Engineer: The target is the addiction module toxin RelE: MRVISKKKLKDFWRVHPDAEQQLRAWYTKTKYAQWTTPTDVKADYRNASFIANNRVIFNIKGNNYRLVAAINYSFSVVYIRFVGTHKEYDQIDVSTV

The starting binder is a nanobody, numbered sequentially along its chain: QVQLQESGGGLVQAGGSLRLSCAASGSIGRILNDGWYRQAPGKQRELLASIDDYGNTKYADSVKDRFTISRDNAKNTVYLQINSLKPEDTAVYYCNSLILTPADQLVSYWGQGTQVTVSS

Computed backbone of the complex, before any changes:
Amino acid sequence: MRVISKKKLKDFWRVHPDAEQQLRAWYTKTKYAQWTTPTDVKADYRNASFIANNRVIFNIKGNNYRLVAAINYSFSVVYIRFVGTHKEYDQIDVSTV
Amino acid sequence: QVQLQESGGGLVQAGGSLRLSCAASGSIGRILNDGWYRQAPGKQRELLASIDDYGNTKYADSVKDRFTISRDNAKNTVYLQINSLKPEDTAVYYCNSLILTPADQLVSYWGQGTQVTVSS
């Protein structure tokens, strides 16, 4: 998948260094993934949540952090919409972020 | 809003060639991908070719030796050169663009389609 962008992950782990290792792992796995359906994403990330507007919610470092991505499967694009703590995630509208 | 307009379709004899164009207009932010699709009567729409904003291309196996996708970034126009046309290439041809809007939203837009008819 084309991931847009690694900079958003780097900016986050500068503030939350304990997220770096798992965010790097997520980035590498997603970059080399060939997801064509939500089922393919679920096979790689069993605990991923799927919501409106082609958004997928990933758990990072257990329940500590959330990553929200908009995915276009036809062109293999993953657009990172949000990275934050569980508490910050509770304050957003995931379908519109 | 973005509008996509296909052109260059028509009636052509088998073995002939056409160049399809898809012009994007409106509040275009950044085009990430362009794709050409076709749909024959009673069949599902199929992806034929795609190009990204780095110029990387992909082709369906059924057309990779006959079809060429290209883009003119200055004109926001994507082209499909379709060569060695066969009657089975008869379909409506659609362009699709994945766009990052000025409002930072990832949106997919479709054209209205252009008819290609290949006679034997």

How does it sit?

Analyst: Every structure and outcome here is a prediction from modeled complexes, not a measurement. The binder covers target strands and a loop carrying F75. Its CDR3 lies against the target's N72, F75, V77, Y79 and R81, while CDR1 and CDR2 reach R2, I4 and F75.

Engineer: The first step is S to R at position 108, in CDR3, where serine grazes the target's N72. Does that compromise recognition?

Analyst: Yes, predicted recognition is severely compromised, and no reliable pose emerges. Arginine may be too long here, or unwelcome on an arginine-rich surface. The starting design remains the current lead.

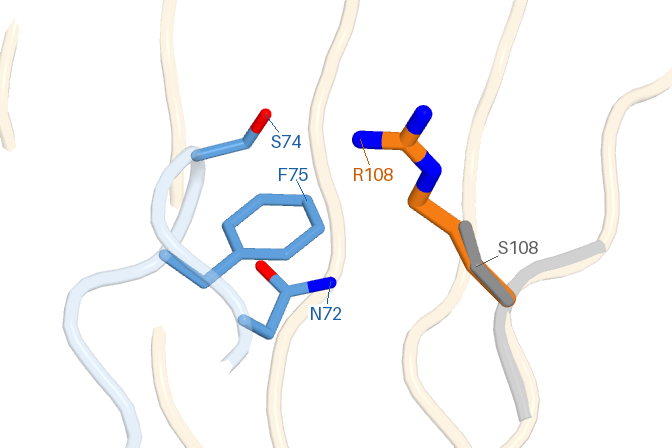
S to R at position 108, laid onto the earlier pose near target N72, S74 and F75, with the old side chain gray, the new orange and target residues blue. Only one of the repeated predictions is pictured each time, with dashes for its possible hydrogen bonds; the text goes by what most predictions agree on, which may be fewer bonds.

Engineer: Take D to Q at position 34, in CDR1. The aspartate brushes the target's F75. Would it damage the interface?

Analyst: No, it likely benefits binding, and this becomes the current lead. Glutamine also only brushes F75, but binder Y37 gains a hydrogen bond to target S74, and binder L106 now packs against target A70. A neutral amide may suit the aromatic neighbor better than a charge.

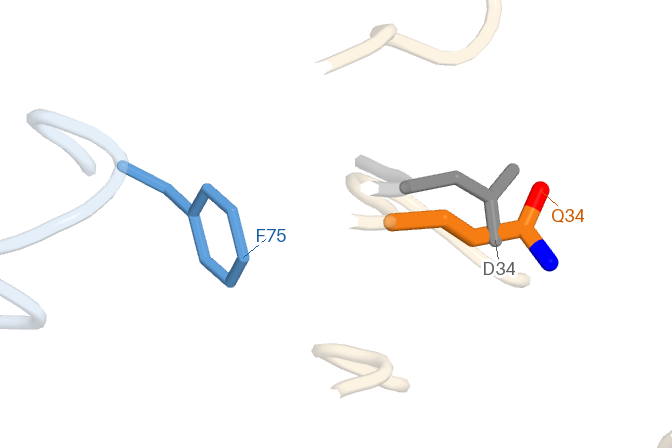
D to Q at position 34, beside target F75.

Engineer: Does Q to E at position 34, replacing that glutamine at the edge of target F75, strengthen binding?

Analyst: No, predicted binding gets weaker, so glutamine stays. The F75 contact remains marginal, and binder Y37 loses its bond to target S74. Glutamate is nearly glutamine's shape, which points to charge as the problem.

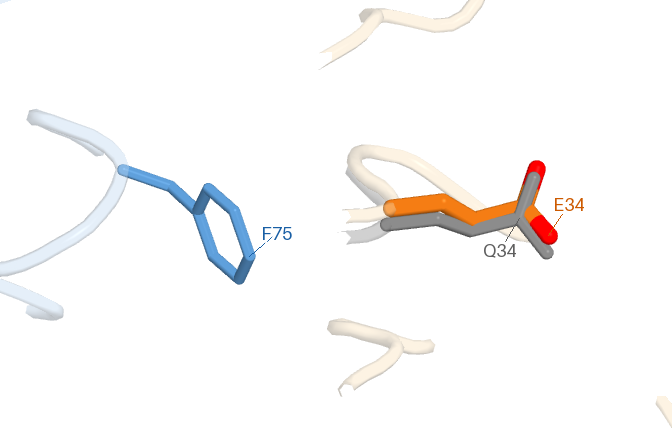
Q to E at position 34, beside target F75.

Engineer: In CDR2, D53 forms a salt bridge with the target's R2. Does D to G at position 53 compromise recognition?

Analyst: Yes, drastically in the prediction, with no dependable pose. Glycine removes the charge pairing and may also loosen the loop.

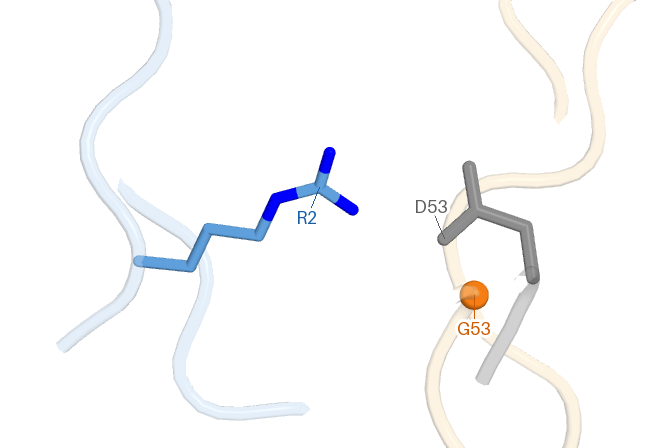
D to G at position 53, beside target R2.

Engineer: The CDR3 leucine at 106 rests on the target's A70 and Y79. Can you tell me whether L to M at position 106 damages the interface?

Analyst: It likely benefits binding instead, and is carried forward. Methionine keeps both contacts and adds the target's I71, N72 and V77. Its flexible, unbranched chain probably fits along the strands better, outweighing the loss of the bond between binder Y37 and target S74.

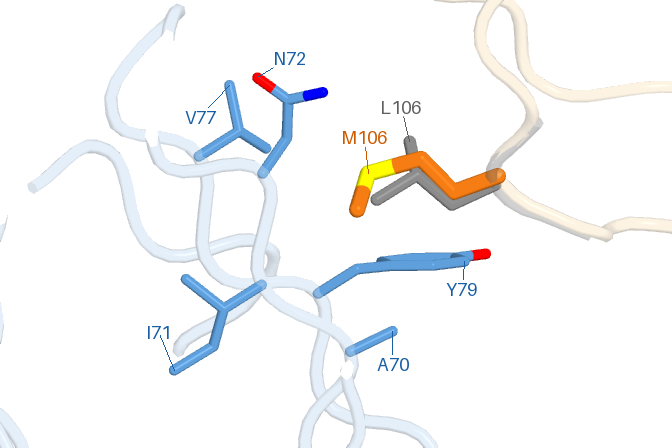
L to M at position 106, among target A70, I71, N72, V77 and Y79.

Engineer: Also in CDR3, L100 leans on the target's Y79. Does L to Y at position 100 strengthen binding?

Analyst: No, predicted binding gets far weaker, and the model finds no convincing placement. The larger, polar-tipped ring may not fit where leucine does.

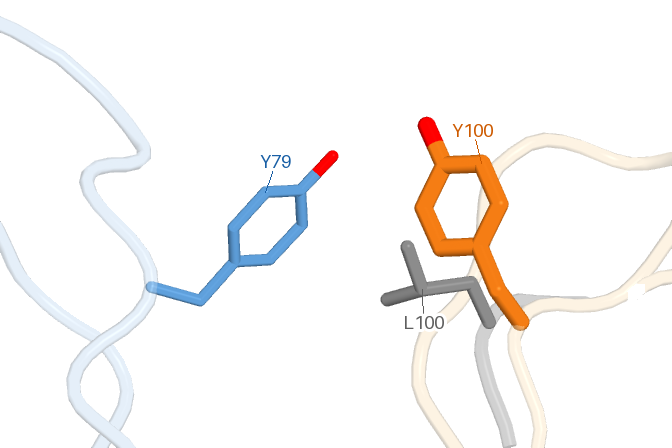
L to Y at position 100, laid onto the earlier pose near target Y79.

Engineer: Does D to T at position 53, replacing the aspartate paired with target R2, compromise recognition?

Analyst: Yes, modeled recognition suffers badly, and the pose is uncertain. Threonine can hydrogen-bond, but a hydroxyl apparently cannot stand in for the negative charge.

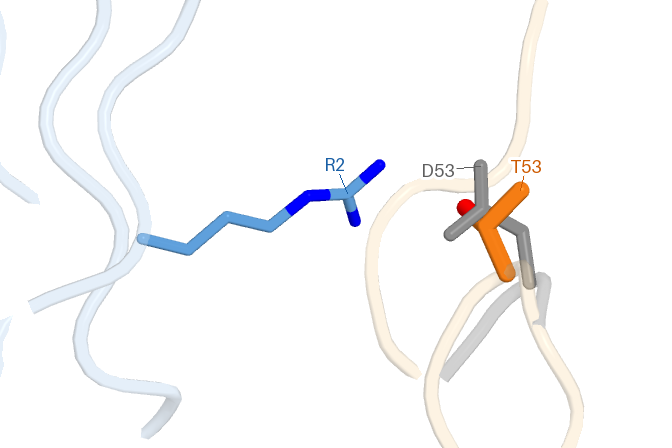
D to T at position 53, laid onto the earlier pose near target R2.

Engineer: Its CDR2 neighbor, D52, has only a glancing contact with target R2. Would D to N at position 52 damage the interface?

Analyst: No, binding likely holds about level, and the current lead stands. Asparagine makes the same faint contact, suggesting that this charge matters little.

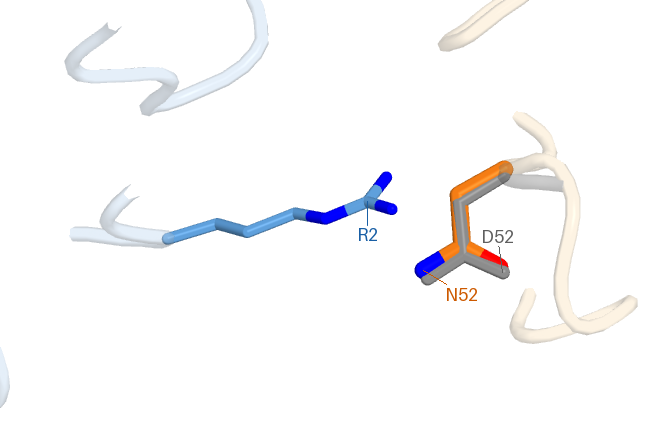
D to N at position 52, beside target R2.

Engineer: L98, in CDR3, nestles against the target's N72, F75 and V77. Does L to F at position 98 strengthen binding?

Analyst: No, binding is predicted to be much weaker, with no trustworthy pose. Both residues are hydrophobic, so the rigid ring probably crowds a snug site.

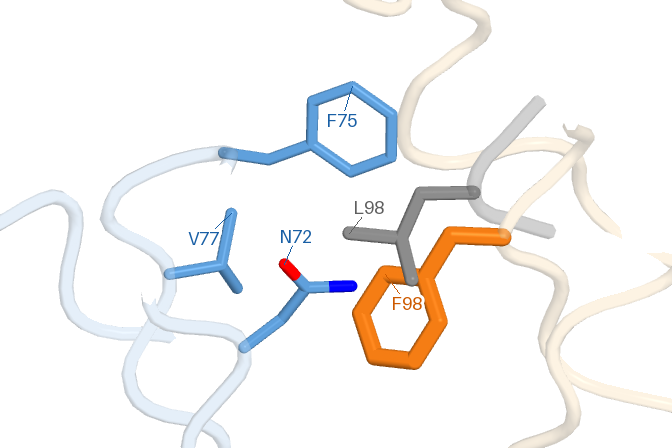
L to F at position 98, among target N72, F75 and V77.

Engineer: In the current lead, Q105 of CDR3 hydrogen-bonds to the target's R55. Does Q to R at position 105 compromise recognition?

Analyst: Yes, predicted recognition is compromised. Arginine bonds to the backbone of target T96 but puts a positive charge near R55, and binder D104 stops packing against target Y79. Repulsion in place of the R55 bond is a plausible cause.

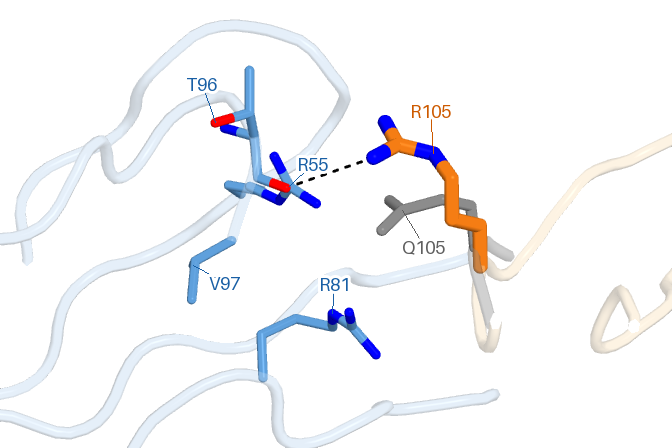
Q to R at position 105, near target R55, R81, T96 and V97.

Engineer: Would Q to L at position 105, replacing that same partner of target R55, damage the interface?

Analyst: Yes, binding likely suffers, so glutamine stays. Leucine only skims target R81, and binder D104 again loses its packing on target Y79. Neither replacement can accept a side-chain hydrogen bond from R55, which may explain both results.

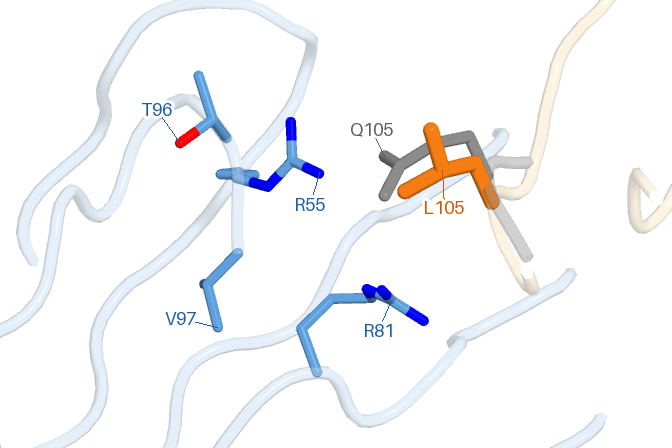
Q to L at position 105, near target R55, R81, T96 and V97.

Engineer: Does D to Y at position 52, where aspartate just grazes target R2, strengthen binding?

Analyst: No, predicted binding falls sharply, and no clear pose appears. Since asparagine is tolerated, bulk is a likelier culprit than lost charge.

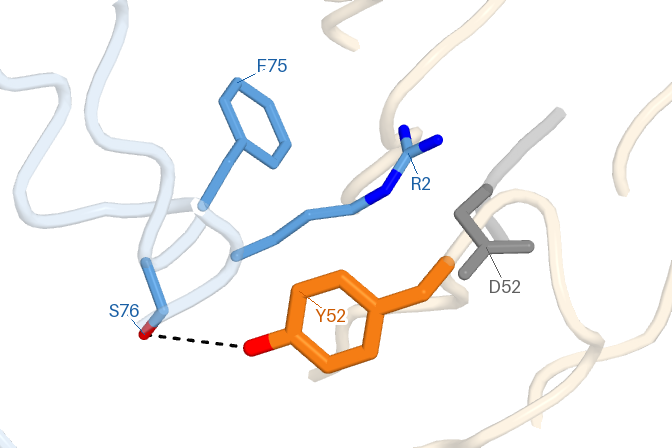
D to Y at position 52, near target R2, F75 and S76.

Engineer: Does D to L at position 53, at the salt bridge to target R2, compromise recognition?

Analyst: Yes, heavily in the model, which cannot place the binder with confidence. Leucine is branched like aspartate but uncharged. Together with glycine and threonine, it suggests that the charge pairing is what counts.

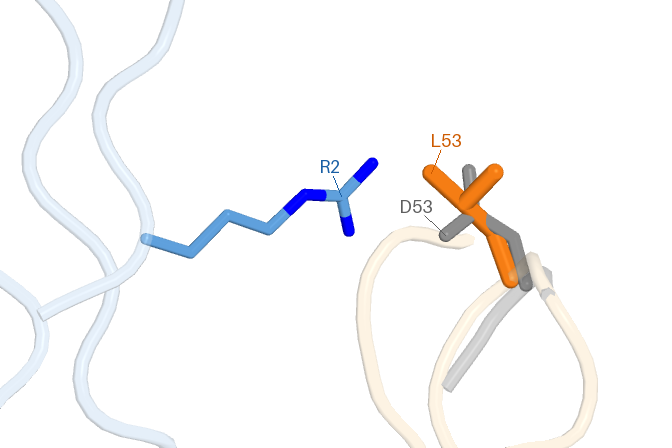
D to L at position 53, laid onto the earlier pose near target R2.

Engineer: M106 spans the target's A70, I71, N72, V77 and Y79. Would M to F at position 106 damage the interface?

Analyst: Yes, binding likely suffers greatly. Phenylalanine keeps those contacts except I71, but binder D104 loses its hydrogen bond and packing with target Y79, and binder Q105 loses its bond to target R55. The stiff ring seems to displace its neighbors.

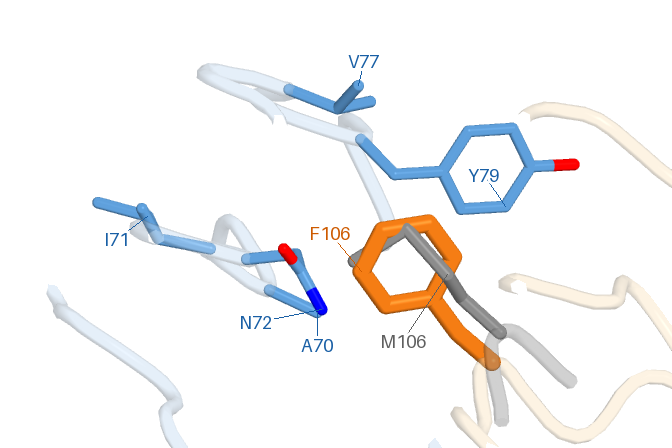
M to F at position 106, among target A70, I71, N72, V77 and Y79.

Engineer: D104, in CDR3, packs against and hydrogen-bonds to target Y79, and holds target R81 through a salt bridge and a backbone hydrogen bond. Does D to G at position 104 strengthen binding?

Analyst: No, predicted binding gets far weaker, leaving no credible pose. Glycine gives up all those side-chain interactions at once, probably unmooring the loop.

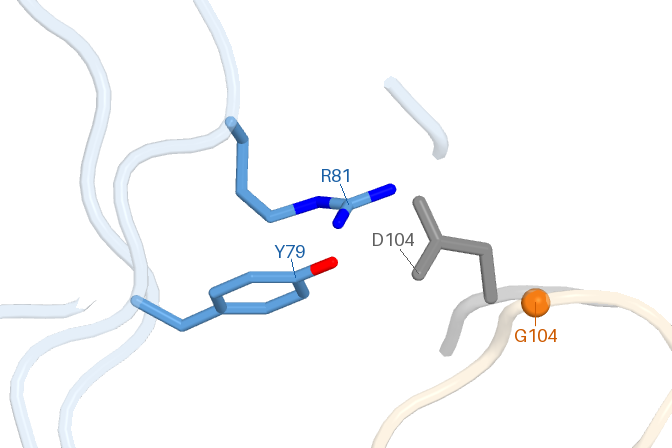
D to G at position 104, laid onto the earlier pose near target Y79 and R81.

Engineer: Does L to I at position 100, where leucine lies against target Y79, compromise recognition?

Analyst: No, predicted recognition improves, and this becomes the current lead. Isoleucine still packs against Y79, while binder D104 loses its packing there but keeps its hydrogen bond. The contacts don't explain the gain, though different branching may suit the loop.

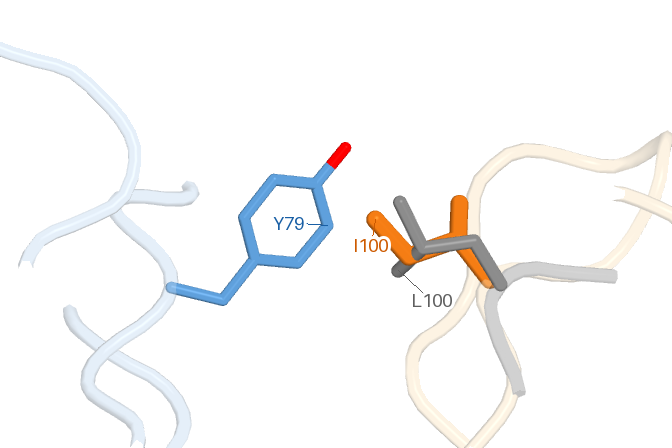
L to I at position 100, beside target Y79.

Engineer: Which design comes out best?

Analyst: The one with D to Q at position 34, L to M at position 106 and L to I at position 100. It is predicted to bind far better than the start, in a confidently modeled interface: QVQLQESGGGLVQAGGSLRLSCAASGSIGRILNQGWYRQAPGKQRELLASIDDYGNTKYADSVKDRFTISRDNAKNTVYLQINSLKPEDTAVYYCNSLIITPADQMVSYWGQGTQVTVSS

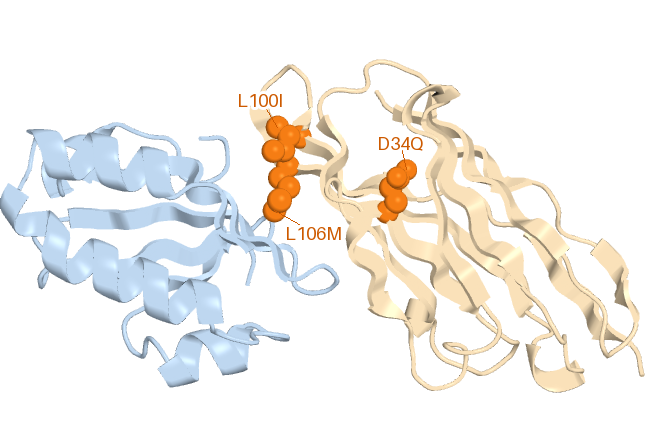
The whole final complex, with the target pale blue, the binder pale orange and side chains that differ from the start as orange spheres.

Engineer: What does this target want from a binder?

Analyst: The predictions favor aspartates at binder positions 53 and 104, paired with the target's R2 and R81, and glutamine at 105, bonding to the target's R55 and T96 backbone. Over the target's strands they favor aliphatic side chains: leucine at 98, isoleucine at 100 and flexible methionine at 106. Beside target F75, binder position 34 does better with neutral glutamine than with an acid, while 52 accepts aspartate or asparagine.

They argue against aromatic rings at binder positions 52, 98, 100 and 106, arginine at 105 or 108, leucine at 105, and any change that gives up either salt bridge.